A binder for the addiction module toxin RelE faces a site where aromatic and aliphatic side chains lie interspersed with charges of both signs. It has to cover the nonpolar surface without stranding a charged group away from water and without a partner. The binder here is a nanobody, numbered sequentially along its chain, as is the target. All structures and effects on binding described below are computed, and none is measured.

Target sequence: MIEIEWTEDSKDDYEKLEGSQRVFVDKAIARIKVHGMNAGESLSGNLTGCNKLKNKKMGLRVIFREVEGKVEVIQIIVIGKRRNKLVYKTAAKRIK

Starting nanobody: EVQLVESGGGLVQAGGSLRLSCVASGITLKDNILAWYRQPPGNERDWVATIHDGFTDYADSVKGRFTVSRDNAKNTLYLQMNSLEPEDTATYYCWDVLDDIWGQGTLVTVSS

The predicted pose of the binder on its target:
């Protein structure tokens, strides 16, 4: 199983989750521990090298990348009425 | 056989302490994501605590009173519950997130 690393920013994102959001994210992290970067969908552009796992109904995304044989959770995104492109700009800043 | 078995529940007076155990068999808890949930009588199952690689997180209602921990050698998840309140009365369940397996639950009753 793959070890998961958390940044201060992604821990803050995680700690704000409630109810079913937390259940989904915990299951997403479990899938990443089993499948690594084979989990989810690859991203491109400023997030090349990152993957996401999403729940469209909840507007949730988990953004992650491989770092030295581990997986780092970069961001957990809650998309309500916001545009998708604006939300992903934060993830690109976090990986710099 | 794959099982999670909770124990350590019971009747305790307010202000008291209990330690719940969740023993796994047929699966390993090492490197797993593990959680405690509770279901108060007549209510939905509520999140209590989660242990991840490198950190733990707690519901606001239990922060500072409850501690989640894992003993990999004993394949056991623990929940130390201090300063118990009547509102902590519930059936407590452990959840192995990786394998998506729940225990059967252990009842905690906190009397005033």
């Amino acid at each position: 199983m793959i070890e998961i690393e958390w940044t201060e920013d992604s821990k803050d994102d995680y700690e704000k989750l409630e109810g079913s959001q937390r259940v989904f994210v915990d299951k997403a992290i479990a899938r990443i521990k089993v499948h690594g970067m084979n989990a989810g969908e690859s991203l491109s552009g400023n997030l090349t090298g990152c993957n996401k796992l999403k729940n469209k109904k909840m507007g949730l995304r988990v953004i992650f990348r491989e770092v030295e044989g581990k997986v780092e959770v970069i961001q957990i995104i809650v998309i309500g009425k916001r545009r998708n492109k604006l939300v992903y700009k934060t993830a690109a800043k976090r990986i710099k | 056989e794959v099982q999670l078995v909770e124990s350590g529940g019971g009747l305790v007076q307010a202000g008291g302490s209990l330690r719940l155990s969740c023993v796994a068999s047929g699966i390993t808890l090492k490197d797993n994501i593990l959680a405690w949930y509770r279901q108060p009588p007549g209510n939905e199952r509520d999140w209590v605590a989660t242990i991840h690689d490198g950190f733990t997180d707690y519901a606001d209602s239990v922060k500072g009173r409850f501690t989640v921990s894992r003993d990999n050698a004993k394949n056991t998840l623990y929940l130390q519950m201090n300063s118990l309140e009547p509102e902590d009365t519930a059936t407590y369940y452990c959840w192995d997130v990786l394998d998506d397996i729940w225990g059967q639950g252990t009842l905690v009753t906190v009397s005033s």

In the starting model, His52 and Phe55 of CDR2 lie against the target's Trp6 and Tyr14, while Ile33 of CDR1 and Trp95, Val97 and Leu98 of CDR3 cover the helical stretch from Asp26 to Val34. The binder's Asp53, Asp57 and Asp100 form salt bridges with the target's Lys33, Arg22 and Lys27, respectively. Each design modifies the running best, initially this sequence, and is compared with it.

Thr50Lys, in CDR2, lowers predicted affinity sharply. The threonine only grazes the target's Tyr14 and Asp26, and with lysine no reliable complex emerges. Although lysine might pair with Asp26, it is probably too long for the space.

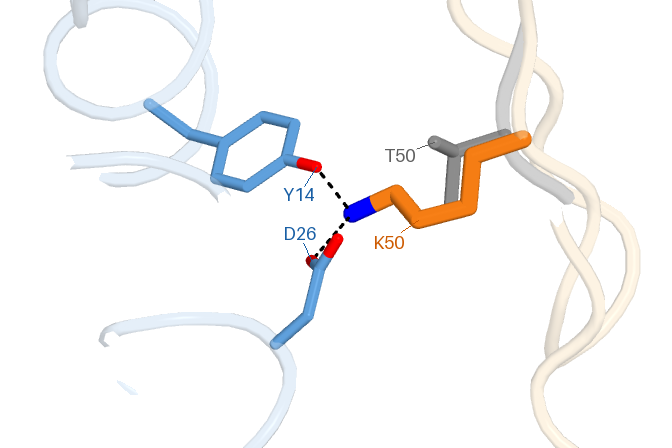
Thr50Lys beside the target's Tyr14 and Asp26, with the old side chain gray, the new one orange and target residues blue, as in all close-ups. Throughout, dashed lines are the polar contacts of just the one model drawn; a bond that most other predictions lack is treated as absent in the text.

Phe55Tyr is a far poorer predicted binder. Phenylalanine rests against the target's Trp6, Lys11 and Tyr14, whereas tyrosine leaves the binding mode uncertain. This suggests a close fit with little accommodation for a hydroxyl.

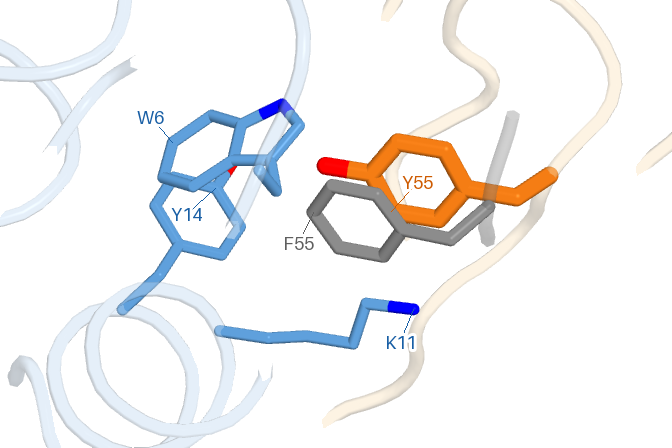
Phe55Tyr with the target's Trp6, Lys11 and Tyr14.

His52Leu outperforms the starting design in silico and becomes the running best. Leucine keeps the packing against the target's Trp6 and Tyr14 but gives up histidine's hydrogen bonds to Tyr14 and Asp26. Elsewhere, the binder's Asp53 gains a backbone hydrogen bond to Trp6, and its Trp95 reaches Val23. Nonpolar contact with the two rings appears to be worth more than the lost bonds.

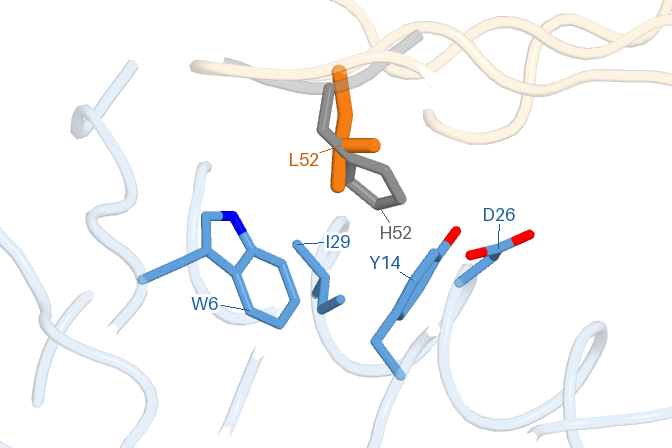
His52Leu among the target's Trp6, Tyr14, Asp26 and Ile29.

With Asn32Met, in CDR1, predicted affinity increases, and the substitution is retained. Asparagine has no persistent contact, while methionine reaches the target's Met1, which the binder's Leu98 no longer touches. A long, flexible, nonpolar chain plausibly covers this terminal residue well.

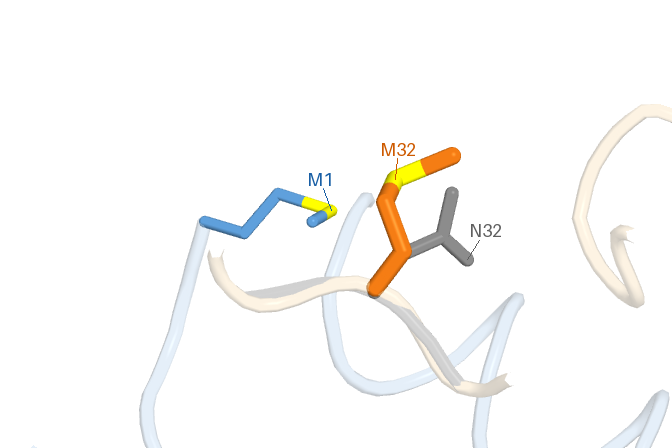
Asn32Met next to the target's Met1.

Asp31Gly is markedly inferior by the score. In the running best, this CDR1 aspartate only brushes the target's Met1 and Lys33, yet the glycine variant has no dependable pose. Such slight contacts do not explain the loss.

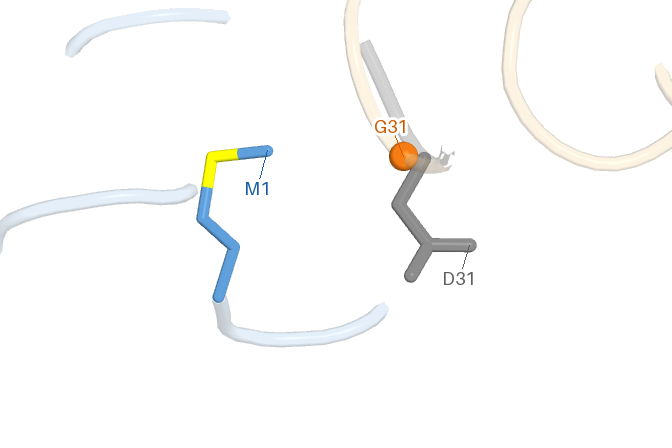
Asp31Gly near the target's Met1, with the variant superimposed on the earlier pose.

Ile33Met underperforms badly in silico. Isoleucine sits against the target's Ile29, Ala30 and Lys33, and methionine yields no trustworthy complex. The helix surface may need a compact, branched side chain.

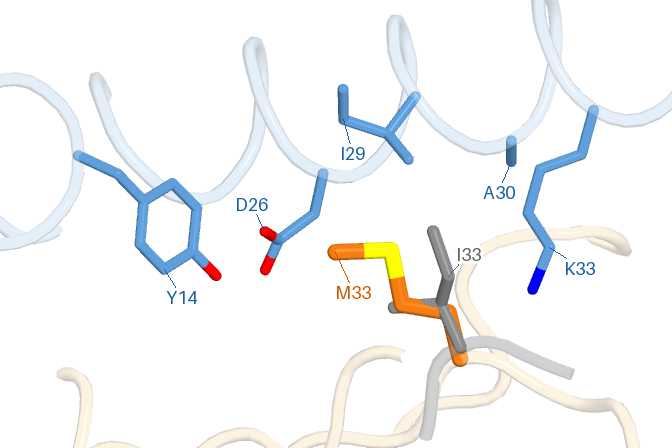
Ile33Met with the target's Tyr14, Asp26, Ile29, Ala30 and Lys33.

Asp57Glu, in CDR2, causes a large decrease in predicted affinity. Both acids contact the target's Tyr14 and Glu15, but glutamate loses the salt bridge to Arg22. The likely difficulty is a negative charge that remains beside Glu15 with nothing to compensate for it.

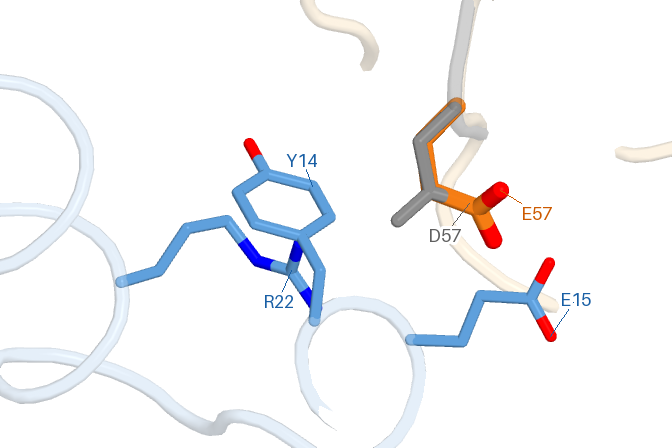
Asp57Glu with the target's Tyr14, Glu15 and Arg22.

Asp31Gly+Ile33Val is superior by the score, and both substitutions are carried forward. Where aspartate barely made contact, Gly31 forms a backbone hydrogen bond to the target's Lys33. Valine preserves isoleucine's packing on Ile29 and Ala30, though not on Lys33. The binder's Thr50 also gains a hydrogen bond to Asp26, and its Asp53 now contacts Glu3. Since glycine alone fares poorly, its effect depends on the residue at 33, perhaps because a smaller one lets the loop settle closer. Valine is not tested alone, so the gain belongs to the pair.

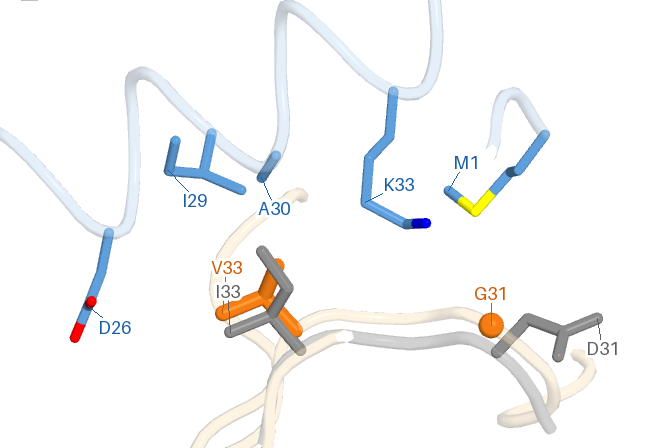
Asp31Gly+Ile33Val with the target's Met1, Asp26, Ile29, Ala30 and Lys33.

Phe55Gly is a much poorer predicted binder. It removes the ring that covers the target's Trp6, Lys11 and Tyr14, and no pose is well defined. Together with the tyrosine result, this implies a need for bulk without added polarity.

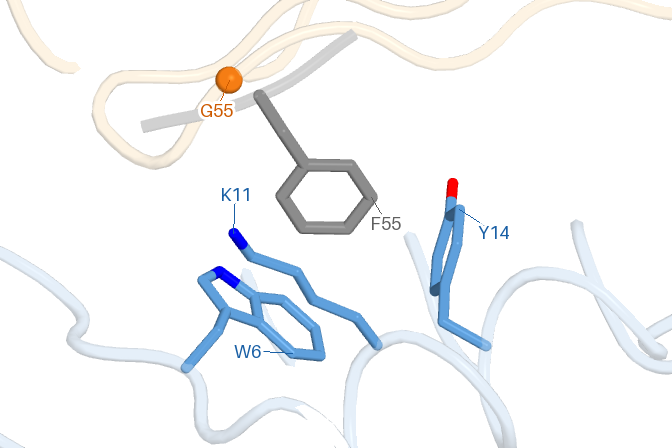
Phe55Gly with the target's Trp6, Lys11 and Tyr14, the variant overlaid on the earlier pose.

Predicted affinity falls steeply with Met32Val. Methionine contacts the target's Met1, while the valine variant cannot be placed with confidence. Valine may be too short to reach, or its branching may disturb the loop.

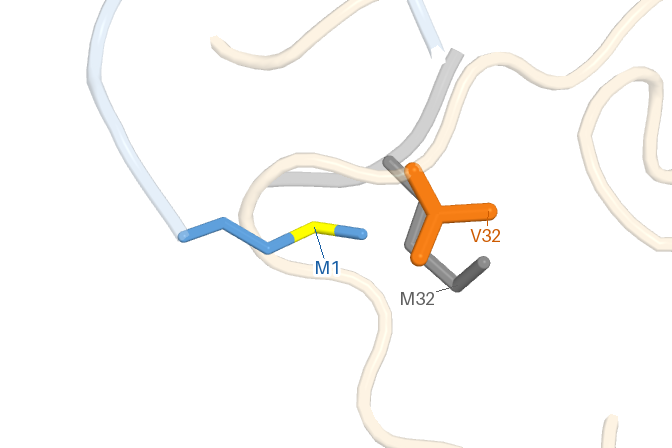
Met32Val near the target's Met1, with the variant placed on the earlier pose.

Leu52Asn is far inferior by the score. Leucine's packing on the target's Trp6 and Tyr14 gives way to glancing contact with Trp6 and Ile29, and the binder's Thr50 loses its bond to Asp26. The two side chains are similar in size, so the comparison points to nonpolar character as the useful property.

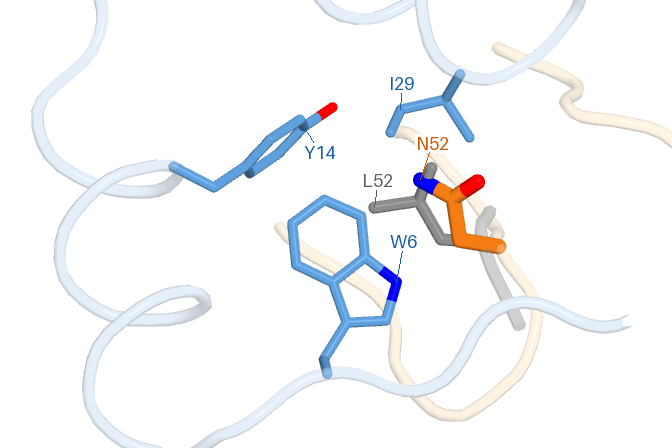
Leu52Asn with the target's Trp6, Tyr14 and Ile29.

Val97Trp, in CDR3, strongly underperforms in silico. Valine fits against the target's Asp26 and Lys27, but tryptophan gives no credible arrangement, presumably because its indole is too large to lie so near the helix.

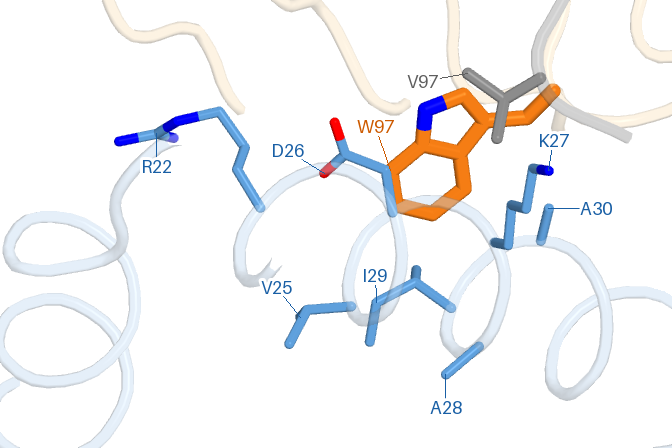
Val97Trp against the target's Arg22 and Val25 to Ala30, with the variant overlaid on the earlier pose.

Leu98Phe greatly decreases predicted affinity. Leucine contacts the target's Ala30 and Val34, whereas phenylalanine meets Trp6, Lys11, Tyr14 and Glu15 in a different pose. These contacts reflect a repositioned nanobody and suggest that the ring fits the original site poorly.

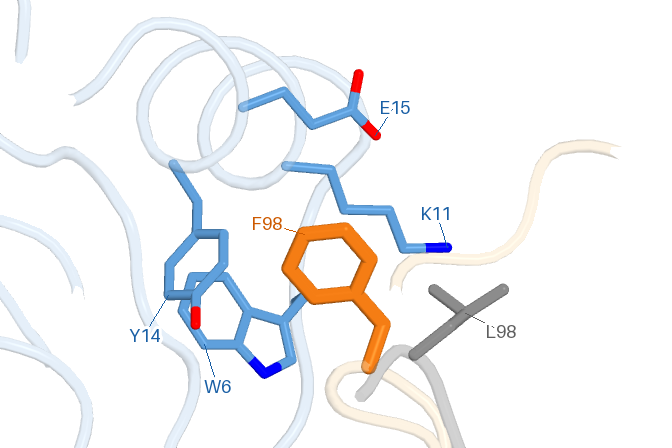
Leu98Phe with the target's Trp6, Lys11, Tyr14 and Glu15, the old binder superimposed on the new pose.

Thr50Tyr makes a considerably poorer predicted binder. Threonine now hydrogen-bonds to the target's Asp26, and although tyrosine also carries a hydroxyl, it produces no reliable pose. As with lysine, size is the probable obstacle.

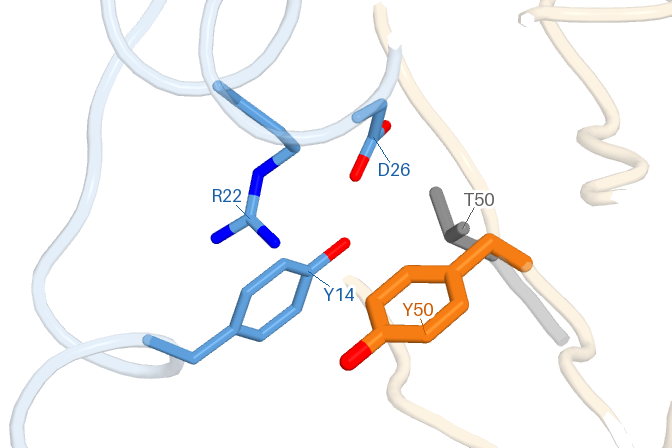
Thr50Tyr with the target's Tyr14, Arg22 and Asp26, the variant placed on the earlier pose.

Val33Asn is inferior by the score, and by a wide margin. Packing on the target's Ile29 and Ala30 is replaced by a hydrogen bond to Arg22. The binder's Thr50 also loses Asp26, and its Asp53 loses both the Glu3 contact and the backbone bond to Trp6. A polar amide seems unable to hold the loop on this nonpolar patch.

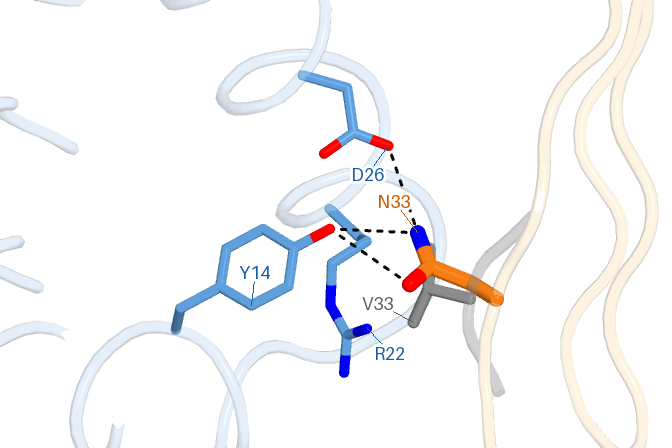
Val33Asn with the target's Tyr14, Arg22 and Asp26, the old binder overlaid on the new pose.

With Asp53Asn, predicted affinity drops substantially. Aspartate contacts the target's Glu3 and Ile4, hydrogen-bonds to the Ile4 backbone, makes a backbone bond to Trp6 and pairs with Lys33. Asparagine keeps no stable contact, and the pose changes. Because the shapes are nearly identical, the carboxylate is probably what anchors this position.

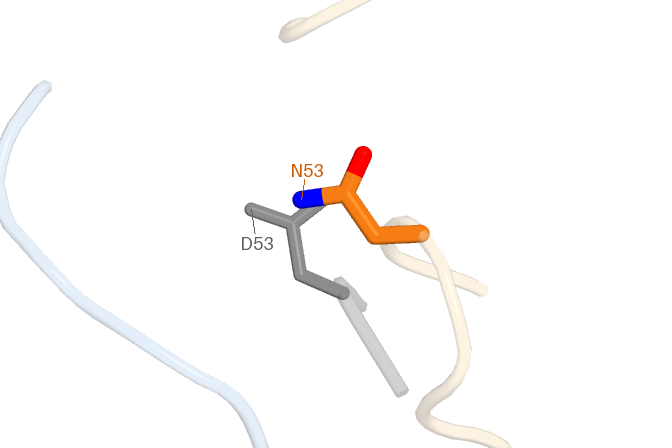
Asp53Asn, with the old binder superimposed on the new pose and no target residue near enough to be drawn.

Asp57Ala outperforms the running best in silico and is kept. Alanine still touches the target's Tyr14, but both the Arg22 salt bridge and the close approach to Glu15 disappear. The binder's Thr50 gains a hydrogen bond to Tyr14, while its Asp53 loses the backbone bond to Trp6. Glutamate and alanine both forfeit the bridge, but only alanine removes the charge, so relief of repulsion from Glu15 is the likely benefit.

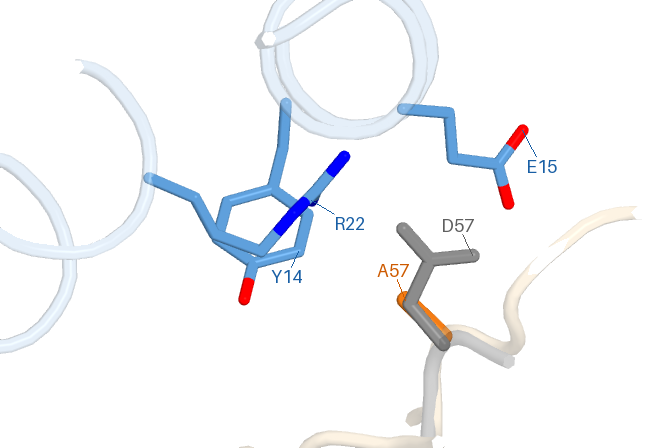
Asp57Ala with the target's Tyr14, Glu15 and Arg22.

The best design overall carries Asp31Gly+Asn32Met+Ile33Val+His52Leu+Asp57Ala. It is a far better predicted binder than the starting nanobody, and its interface is modelled with confidence.

Final nanobody: EVQLVESGGGLVQAGGSLRLSCVASGITLKGMVLAWYRQPPGNERDWVATILDGFTAYADSVKGRFTVSRDNAKNTLYLQMNSLEPEDTATYYCWDVLDDIWGQGTLVTVSS

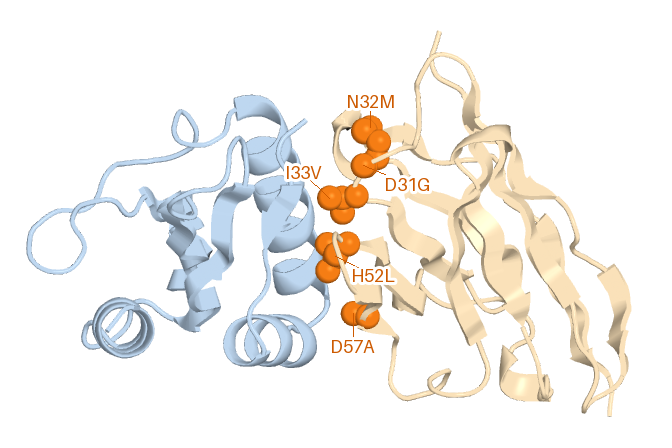
The final complex, with the target pale blue, the binder pale orange and side chains that differ from the start as orange spheres.

The predictions favor nonpolar side chains of closely matched size over most of this site. The target's Trp6 and Tyr14 are best served by leucine at binder position 52 and phenylalanine at 55, and its Met1 by methionine at 32. Along the target's helix, compact aliphatic residues are preferred: valine at 33, together with glycine at 31, over Ile29 and Ala30, valine at 97 over Asp26 and Lys27, and leucine at 98 over Ala30 and Val34. The binder's Trp47 on Arg22, and its Trp95 and Asp100 on Lys27, are present in both the starting and final models but are never varied.

Polar groups are favored where they have well-placed partners, namely a small hydroxyl at binder position 50 for the target's Tyr14 and Asp26, and a carboxylate at 53 for Lys33 and the Ile4 backbone. Position 57 does best small and neutral, even at the cost of a salt bridge. The models disfavor an acid beside the target's Glu15, longer or bulkier residues at binder positions 33, 50, 97 and 98, added polarity at 33, 52 and 55, and shortened side chains at 32 and 55.